# An antibody Fv against alkylmercury lyase

The target is bacterial alkylmercury lyase: MRIEVFYIAGCPNAQPTVERVAGVLKDLGITAEIVQLPVSDPASASAIRFLGSPTIHVNGVDAEPSARTFNQFGLMCRTYLEGPRSEGVPSTGLIRQALLEALSPREPKMGETR

The starting Fv, numbered sequentially along each chain, is: VH: QVQLQESGPGLVKPSETLSLTCTVSGGSINDKWVNWGWIRQPPGKGLEWIGSIDDDGSTNYNPSLKSRVTISVDTSKNQFSLKMNSMTAADTAVYYCARRDFEFNSKTNTLSQTPKTYWGQGTLVTVSS VL: QSALTQPPSVSGAPGQRVAISCTGSSANIGVADNVHWYQQLPRTAPKLLIYGSDKRASGVPDRFSGSQSGTSASLVITGLQPEDEADYFCQSLDTNLDARVFGTGTKVTVL

Modelled complex:
């Protein structure tokens, strides 16, 4: 399992996001690589589907399910809507669900192609 | 060296609430990158994970027990505790507290589990009329 | 939900090899390197033997080894010794339950 945390330079929420991911991994009792990657230009933001700082990908997929169809990529701050509040760091619950989904194997069906 | 010791009643009546405390010595309940847990073992049977509390206060519980279990921390006493409501004879078991240590390297963003765990010696709780 | 399945008992003479299976599903053992093994001597607390499916804990002799393949894990004891007579439990994360699950336990008897 590969976890990528994308950020823009000077983002105050980048390191707190990495530490929150590590805390969730600790609570799950598993280990994984957490890679912190800067995004410095709009072309890079589009290429990686960067929806603002910080963005978490788990196995190349955005950790927030509702955001996976968004296409407004850019060098900006990202807010996470957790009920009635918006936050600059993803909640432990969002992260936990994304990690559990990535760890849950999907059995291939007969005739399913890649 | 970290040591854990369970304390509480050895006998509980059916339908009452069990309250157990784990006292930590040689370490701190406020240590970072640790997970504090409760595990039980009915006599002659296997181990069952009850739940855990981490250093930021987050709890996780066995779904089969979740409706009647609470794990909490008392930082002033260097302790964490288990409360379990609605006890029945099926809850008769040896109860263990435990600690798992992790290391986080902020330079490499690497979380690793250490090769050590800490367990209390266990306390038998009997549920009987 | 259900515990991970282990044989109730295995036995061997001193010096022999014994293996303990731990059978689960794609939701637990089939998930990453997350199988742990515990040794429990009579009337004592469990002791960590193997973590992360194949790593030995501090002070564990190299005659203990762990492995994982598919939805099963195995603990192997080579050069069996009288002090290895104990109960052995596997443990895994279960991602469907979001919980830790233990195996049913295996008693190792040294003949």
């Amino acid at each position: 399992m590969r976890i990528e945390v994308f950020y823009i330079a000077g983002c105050p929420n980048a390191q707190p996001t990495v530490e929150r991911v590590a805390g969730v991994l600790k609570d799950l009792g598993i280990t994984a690589e957490i890679v912190q990657l800067p995004v410095s230009d709009p072309a890079s933001a589009s290429a990686i589907r960067f929806l603002g700082s910080p963005t978490i990908h788990v196995n190349g997929v955005d950790a927030e399910p509702s955001a996976r169809t968004f296409n407004q990529f850019g060098l900006m701050c990202r807010t996470y809507l957790e009920g009635p509040r918006s936050e600059g760091v993803p909640s432990t619950g969002l992260i936990r669900q994304a990690l559990l989904e990535a760890l849950s194997p999907r059995e291939p069906k007969m005739g399913e192609t890649r | 060296q970290v040591q854990l010791q369970e304390s509480g009643p050895g006998l509980v009546k059916p339908s009452e609430t069990l309250s157990l405390t784990c006292t930590v010595s040689g370490g701190s309940i406020n240590d970072k990158w640790v997970n504090w847990g409760w595990i039980r073992q009915p006599p002659g049977k296997g181990l069952e994970w009850i739940g855990s509390i981490d250093d930021d206060g987050s709890t996780n519980y066995n779904p089969s027990l979740k409706s009647r279990v609470t794990i909490s921390v008392d930082t002033s006493k260097n302790q964490f505790s288990l409360k379990m409501n609605s006890m029945t004879a099926a809850d008769t078991a040896v109860y263990y507290c435990a600690r798992r240590d992790f290391e986080f390297n902020s330079k490499t963003n690497t979380l690793s589990q250490t090769p050590k765990t800490y367990w209390g010696q266990g306390t038998l709780v009997t549920v009987s009329s | 939900q259900s515990a991970l399945t282990q044989p109730p008992s295995v036995s061997g003479a001193p010096g022999q090899r014994v293996a303990i299976s731990c059978t689960g599903s794609s939701a637990n053992i089939g998930v990453a390197d997350n199988v742990h093994w515990y040794q429990q001597l009579p009337r004592t607390a469990p002791k960590l033997l193997i973590y992360g499916s194949d790593k030995r804990a501090s002070g564990v002799p190299d005659r203990f080894s762990g492995s994982q393949s598919g939805t099963s894990a195995s603990l192997v004891i080579t050069g069996l010794q009288p002090e290895d007579e104990a109960d052995y439990f596997c443990q895994s994360l279960d991602t469907n339950l979001d919980a830790r699950v233990f195996g049913t336990g295996t008693k190792v008897t040294v003949l």

All structures and binding outcomes here are computed predictions rather than measurements.

## The VL loops and the target's C-terminal helix

Trial 1 combines VH T108R, VL T95Q and VL D98M, and predicted affinity drops sharply. In the parent, the best design so far, VL T95 rests against target L100 and L103 and hydrogen-bonds to target S104. VL D98 forms a salt bridge with target R96 and lies against target L100, while VH T108 only grazes target I34. The variant cannot be placed reliably. Losing the salt bridge is a plausible cause, but no single swap can be blamed, and the parent stays.

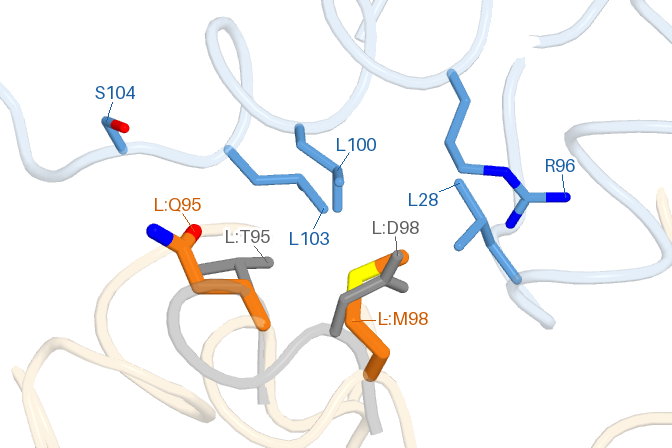
VL T95Q and VL D98M near target L28, R96, L100, L103 and S104, with old side chains gray, new ones orange and target residues blue. Only one of the repeated predictions is pictured each time, with dashes for its possible hydrogen bonds; a bond that most other predictions lack is treated as absent in the text.

Trial 2 evaluates VL T95M alone. This binder is predicted to bind far more weakly than the parent, and it has no dependable pose. Threonine is short and branched, so the longer methionine may not fit the space beside target L100 and L103. The glutamine of trial 1 could face the same difficulty.

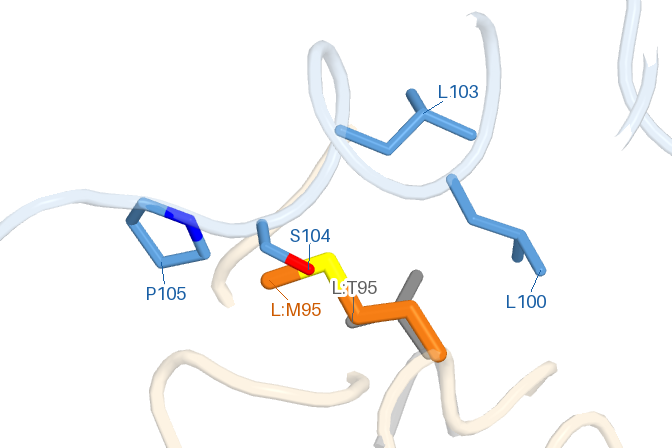
VL T95M, overlaid on the parent's pose, with target L100, L103, S104 and P105.

In trial 3, the binder with VH F102D and VL S26H is a predicted hit comparable to the parent. The histidine keeps the serine's contact with target P105. VH F102 lies against target K26 and G29, whereas the aspartate only brushes K26. The pose shifts, giving up nonpolar contacts with target V18, L25 and I34 and adding hydrogen bonds to the backbone of target I30 and Q36. Gains and losses may cancel, and neither swap is kept.

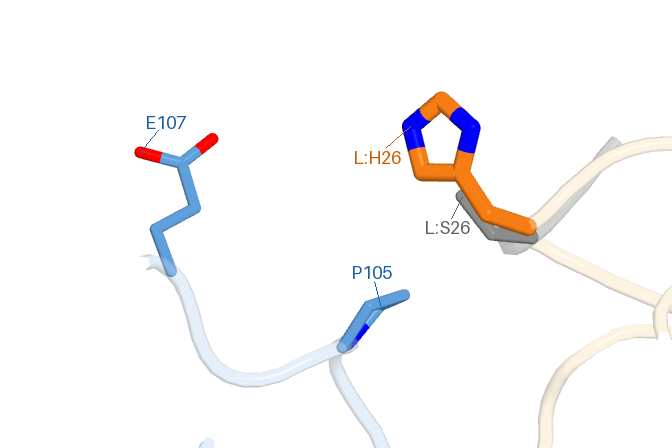
VL S26H with target P105 and E107.

After VL N96R in trial 4, modelled binding is on par with that of the parent, which stays. The asparagine skims target S104, and the arginine finds no lasting partner. The hydrogen bond from VL T95 to target S104 also disappears, suggesting that the threonine matters more for its fit than for that bond.

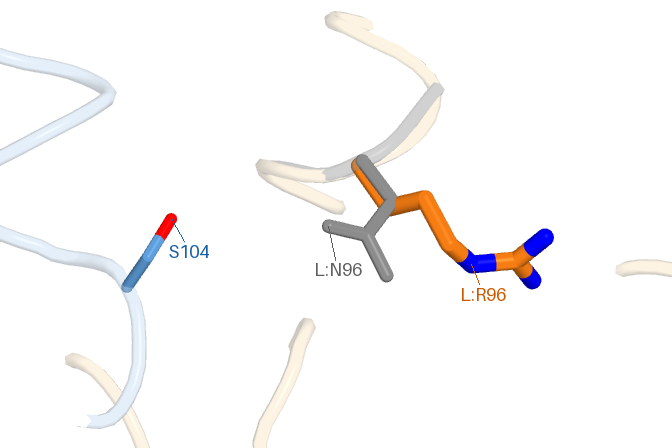
VL N96R with target S104.

## Around target K26, L28 and the neighbouring strand

What VH D54N does in trial 5 is greatly reduce predicted binding. VH D54 forms a salt bridge with target K26, although it also sits near the like charge of target D27. Asparagine keeps roughly the shape but removes the charge, and no reliable pose results. The attraction to the lysine apparently outweighs any repulsion, and the aspartate stays.

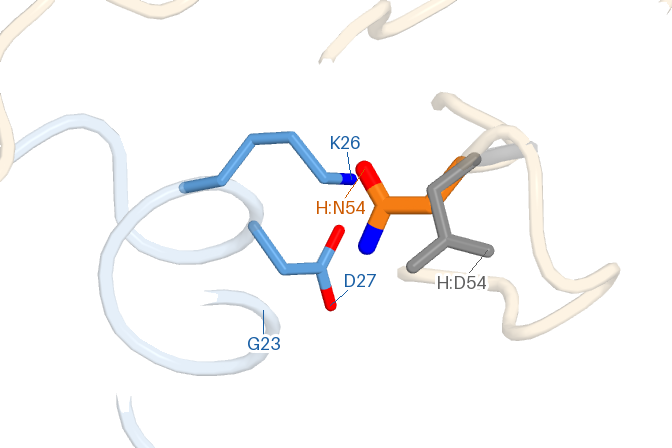
VH D54N, overlaid on the parent's pose, with target G23, K26 and D27.

Trial 6 combines VH D56P, VH N109L and VL R100F, and predicted affinity goes up. VH N109 touches target V18 and I34 and hydrogen-bonds to target Q36; the leucine instead lies along the target strand at I34, V35 and Q36. VL R100F trades a hydrogen bond to the backbone of target D27 for contact with target L28. VH position 56 makes no stable contact before or after. Elsewhere, VH N60 gains a hydrogen bond to target R96, and VL S26 leaves target P105. Better nonpolar packing may explain the gain, though the credit cannot be divided. All three swaps enter the new parent.

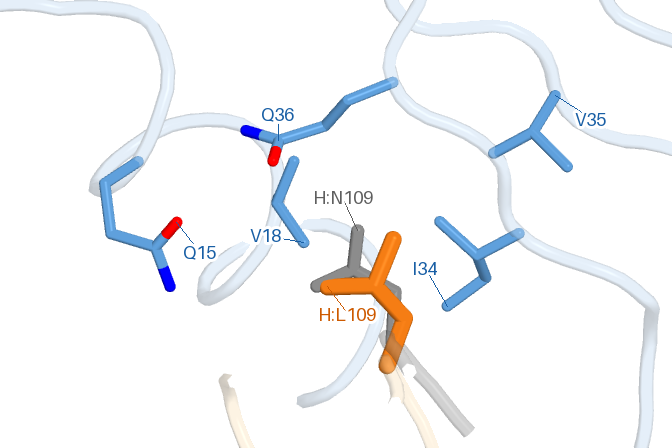
VH N109L with target Q15, V18, I34, V35 and Q36.

Trial 7 evaluates VH F102E, VH L111Y and VL V31M. This binder is expected to bind far more weakly than the parent. In the parent, VH F102 meets target K26, VH L111 sits against target L25 and K26, and VL V31 touches target L103. Two of these side chains grow and one becomes charged, but without a trustworthy pose the cause remains open. The swaps are dropped.

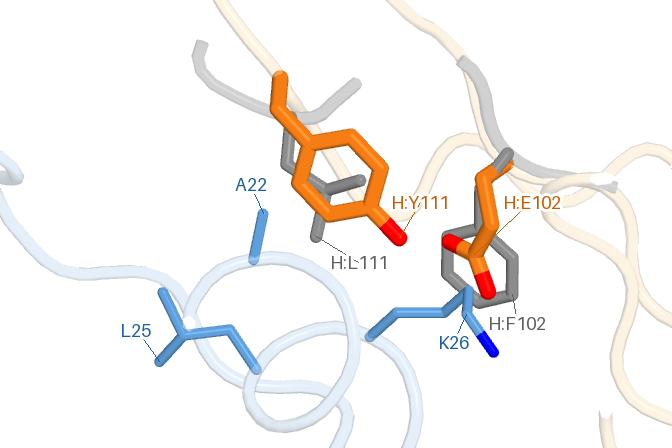
VH L111Y and VH F102E, overlaid on the parent's pose, with target A22, L25 and K26.

In trial 8, the binder with VL L93Y is a much weaker predicted hit than the parent. VL L93 nestles against target L28, one aliphatic side chain on another, and the variant has no convincing placement. A rigid ring with a polar tip is probably too bulky here, and the leucine stays.

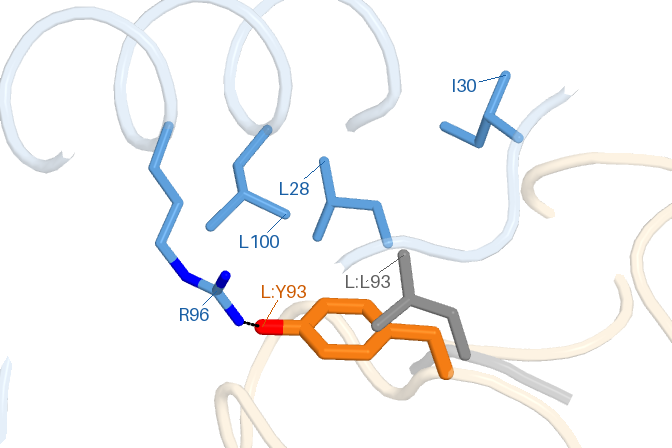
VL L93Y with target L28, I30, R96 and L100.

After VH D54L, VH L109I and VL F100M in trial 9, computed binding is far worse than that of the parent, which stays. The swaps remove a charge paired with target K26, move a branch point beside target I34 to Q36, and take the ring away from target L28. No reliable pose emerges. Trial 5 suggests that the lost charge could be enough, so little can be concluded about the other two swaps.

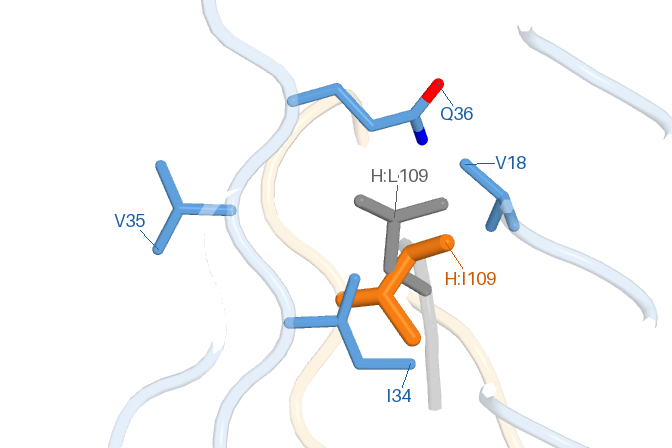
VH L109I with target V18, I34, V35 and Q36.

## The rim of the interface

What VH P56E and VL N96R do together in trial 10 is boost predicted binding, and both are carried forward. VH position 56 still has no steady partner, and the arginine gives up the asparagine's faint contact with target S104. Elsewhere, VH N35 gains a hydrogen bond to the backbone of target K26. VL N96R is neutral in trial 4, which hints at a role for the glutamate, but the parents differ. The swapped residues' own contacts do not explain the gain.

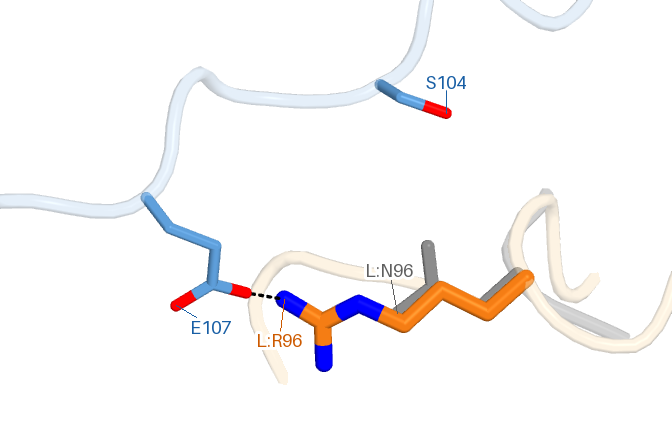
VL N96R with target S104 and E107.

Trial 11 makes VH K107E, and predicted affinity stays flat. Neither side chain holds a contact with the target, which is probably why even a charge reversal is tolerated. The parent is retained.

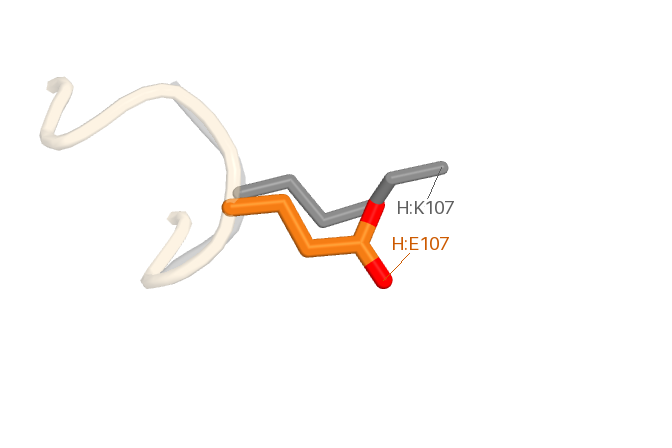
VH K107E, with no target residue close enough to be drawn.

## The central patch from target L25 to G29

Trial 12 evaluates VH D55E with VL F100M. This binder is predicted to bind more weakly than the parent. The glutamate preserves the salt bridge to target K26, and the backbone of VH V34 gains a hydrogen bond to that lysine. However, the methionine only skims target D27, L28 and G29, whereas phenylalanine rests on L28. Looser packing is a likely cause, though the longer acid may contribute. Neither swap is kept.

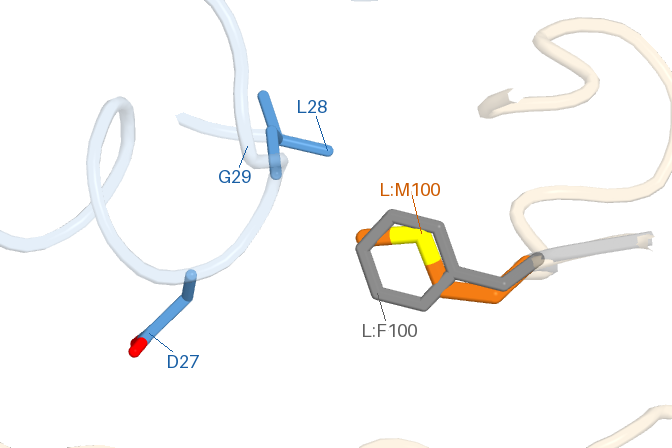
VL F100M with target D27, L28 and G29.

In trial 13, the binder with VH F102S is a stronger predicted hit than the parent and replaces it. Serine, like phenylalanine, lies against target K26. VH D54 now also packs against that lysine, and VH R100 hydrogen-bonds to its backbone. VH N35 moves its hydrogen bonding from target K26 to D27, while VH L109 loses touch with target V35. The smaller side chain may let its neighbours settle around the lysine, consistent with the ring seeming dispensable in trial 3.

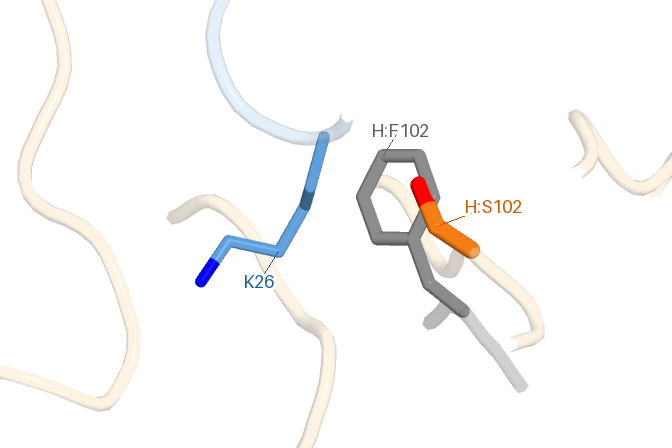
VH F102S with target K26.

After VH L111Y in trial 14, modelled binding is far worse than that of the parent. Tyrosine keeps the contacts with target L25 and K26 and adds target T31, but the leucine's backbone hydrogen bond to target A32 is gone. So are the backbone bonds from VH L109 to target I34 and from VH Q113 to target T31, along with the packing of VH D54 against target K26. The larger ring seems to pry the loop off the target strand, which may also contribute in trial 7. The swap is dropped.

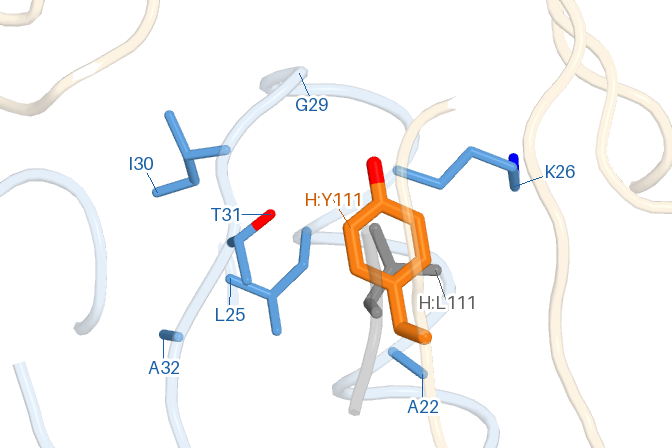
VH L111Y with target A22, L25, K26, G29, I30, T31 and A32.

## The interface as a whole

The best design comes from trial 13 and is predicted to bind far better than the starting Fv. Its net changes are VH D56E, F102S and N109L, with VL N96R and R100F.

Its sequence is: VH: QVQLQESGPGLVKPSETLSLTCTVSGGSINDKWVNWGWIRQPPGKGLEWIGSIDDEGSTNYNPSLKSRVTISVDTSKNQFSLKMNSMTAADTAVYYCARRDSEFNSKTLTLSQTPKTYWGQGTLVTVSS VL: QSALTQPPSVSGAPGQRVAISCTGSSANIGVADNVHWYQQLPRTAPKLLIYGSDKRASGVPDRFSGSQSGTSASLVITGLQPEDEADYFCQSLDTRLDAFVFGTGTKVTVL

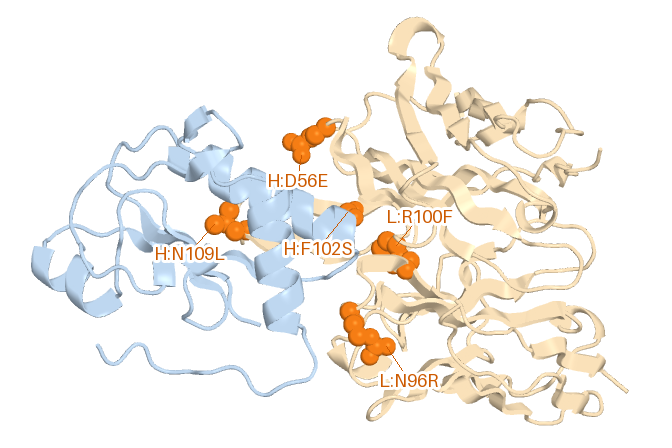
The final complex, with the target pale blue, the binder pale orange and side chains that differ from the start as orange spheres.

The predictions favor a binder that surrounds target K26 with acids at VH 54 and 55 and a small serine at VH 102. They favor leucine at VH 111, where the loop's backbone pairs with the target strand, and leucine at VL 93 against target L28. VH L109 and VL F100 also appear to suit these two surfaces, though neither is tested alone. On the target's C-terminal helix, the favored design keeps a compact threonine at VL 95 and an aspartate at VL 98 facing target R96.

By the same predictions, the swaps to avoid are those that neutralize VH D54, lengthen VL T95, or put tyrosine in place of VH L111 or VL L93. Changes of charge are better tolerated at the rim, at VH 56, VH 107 and VL 96.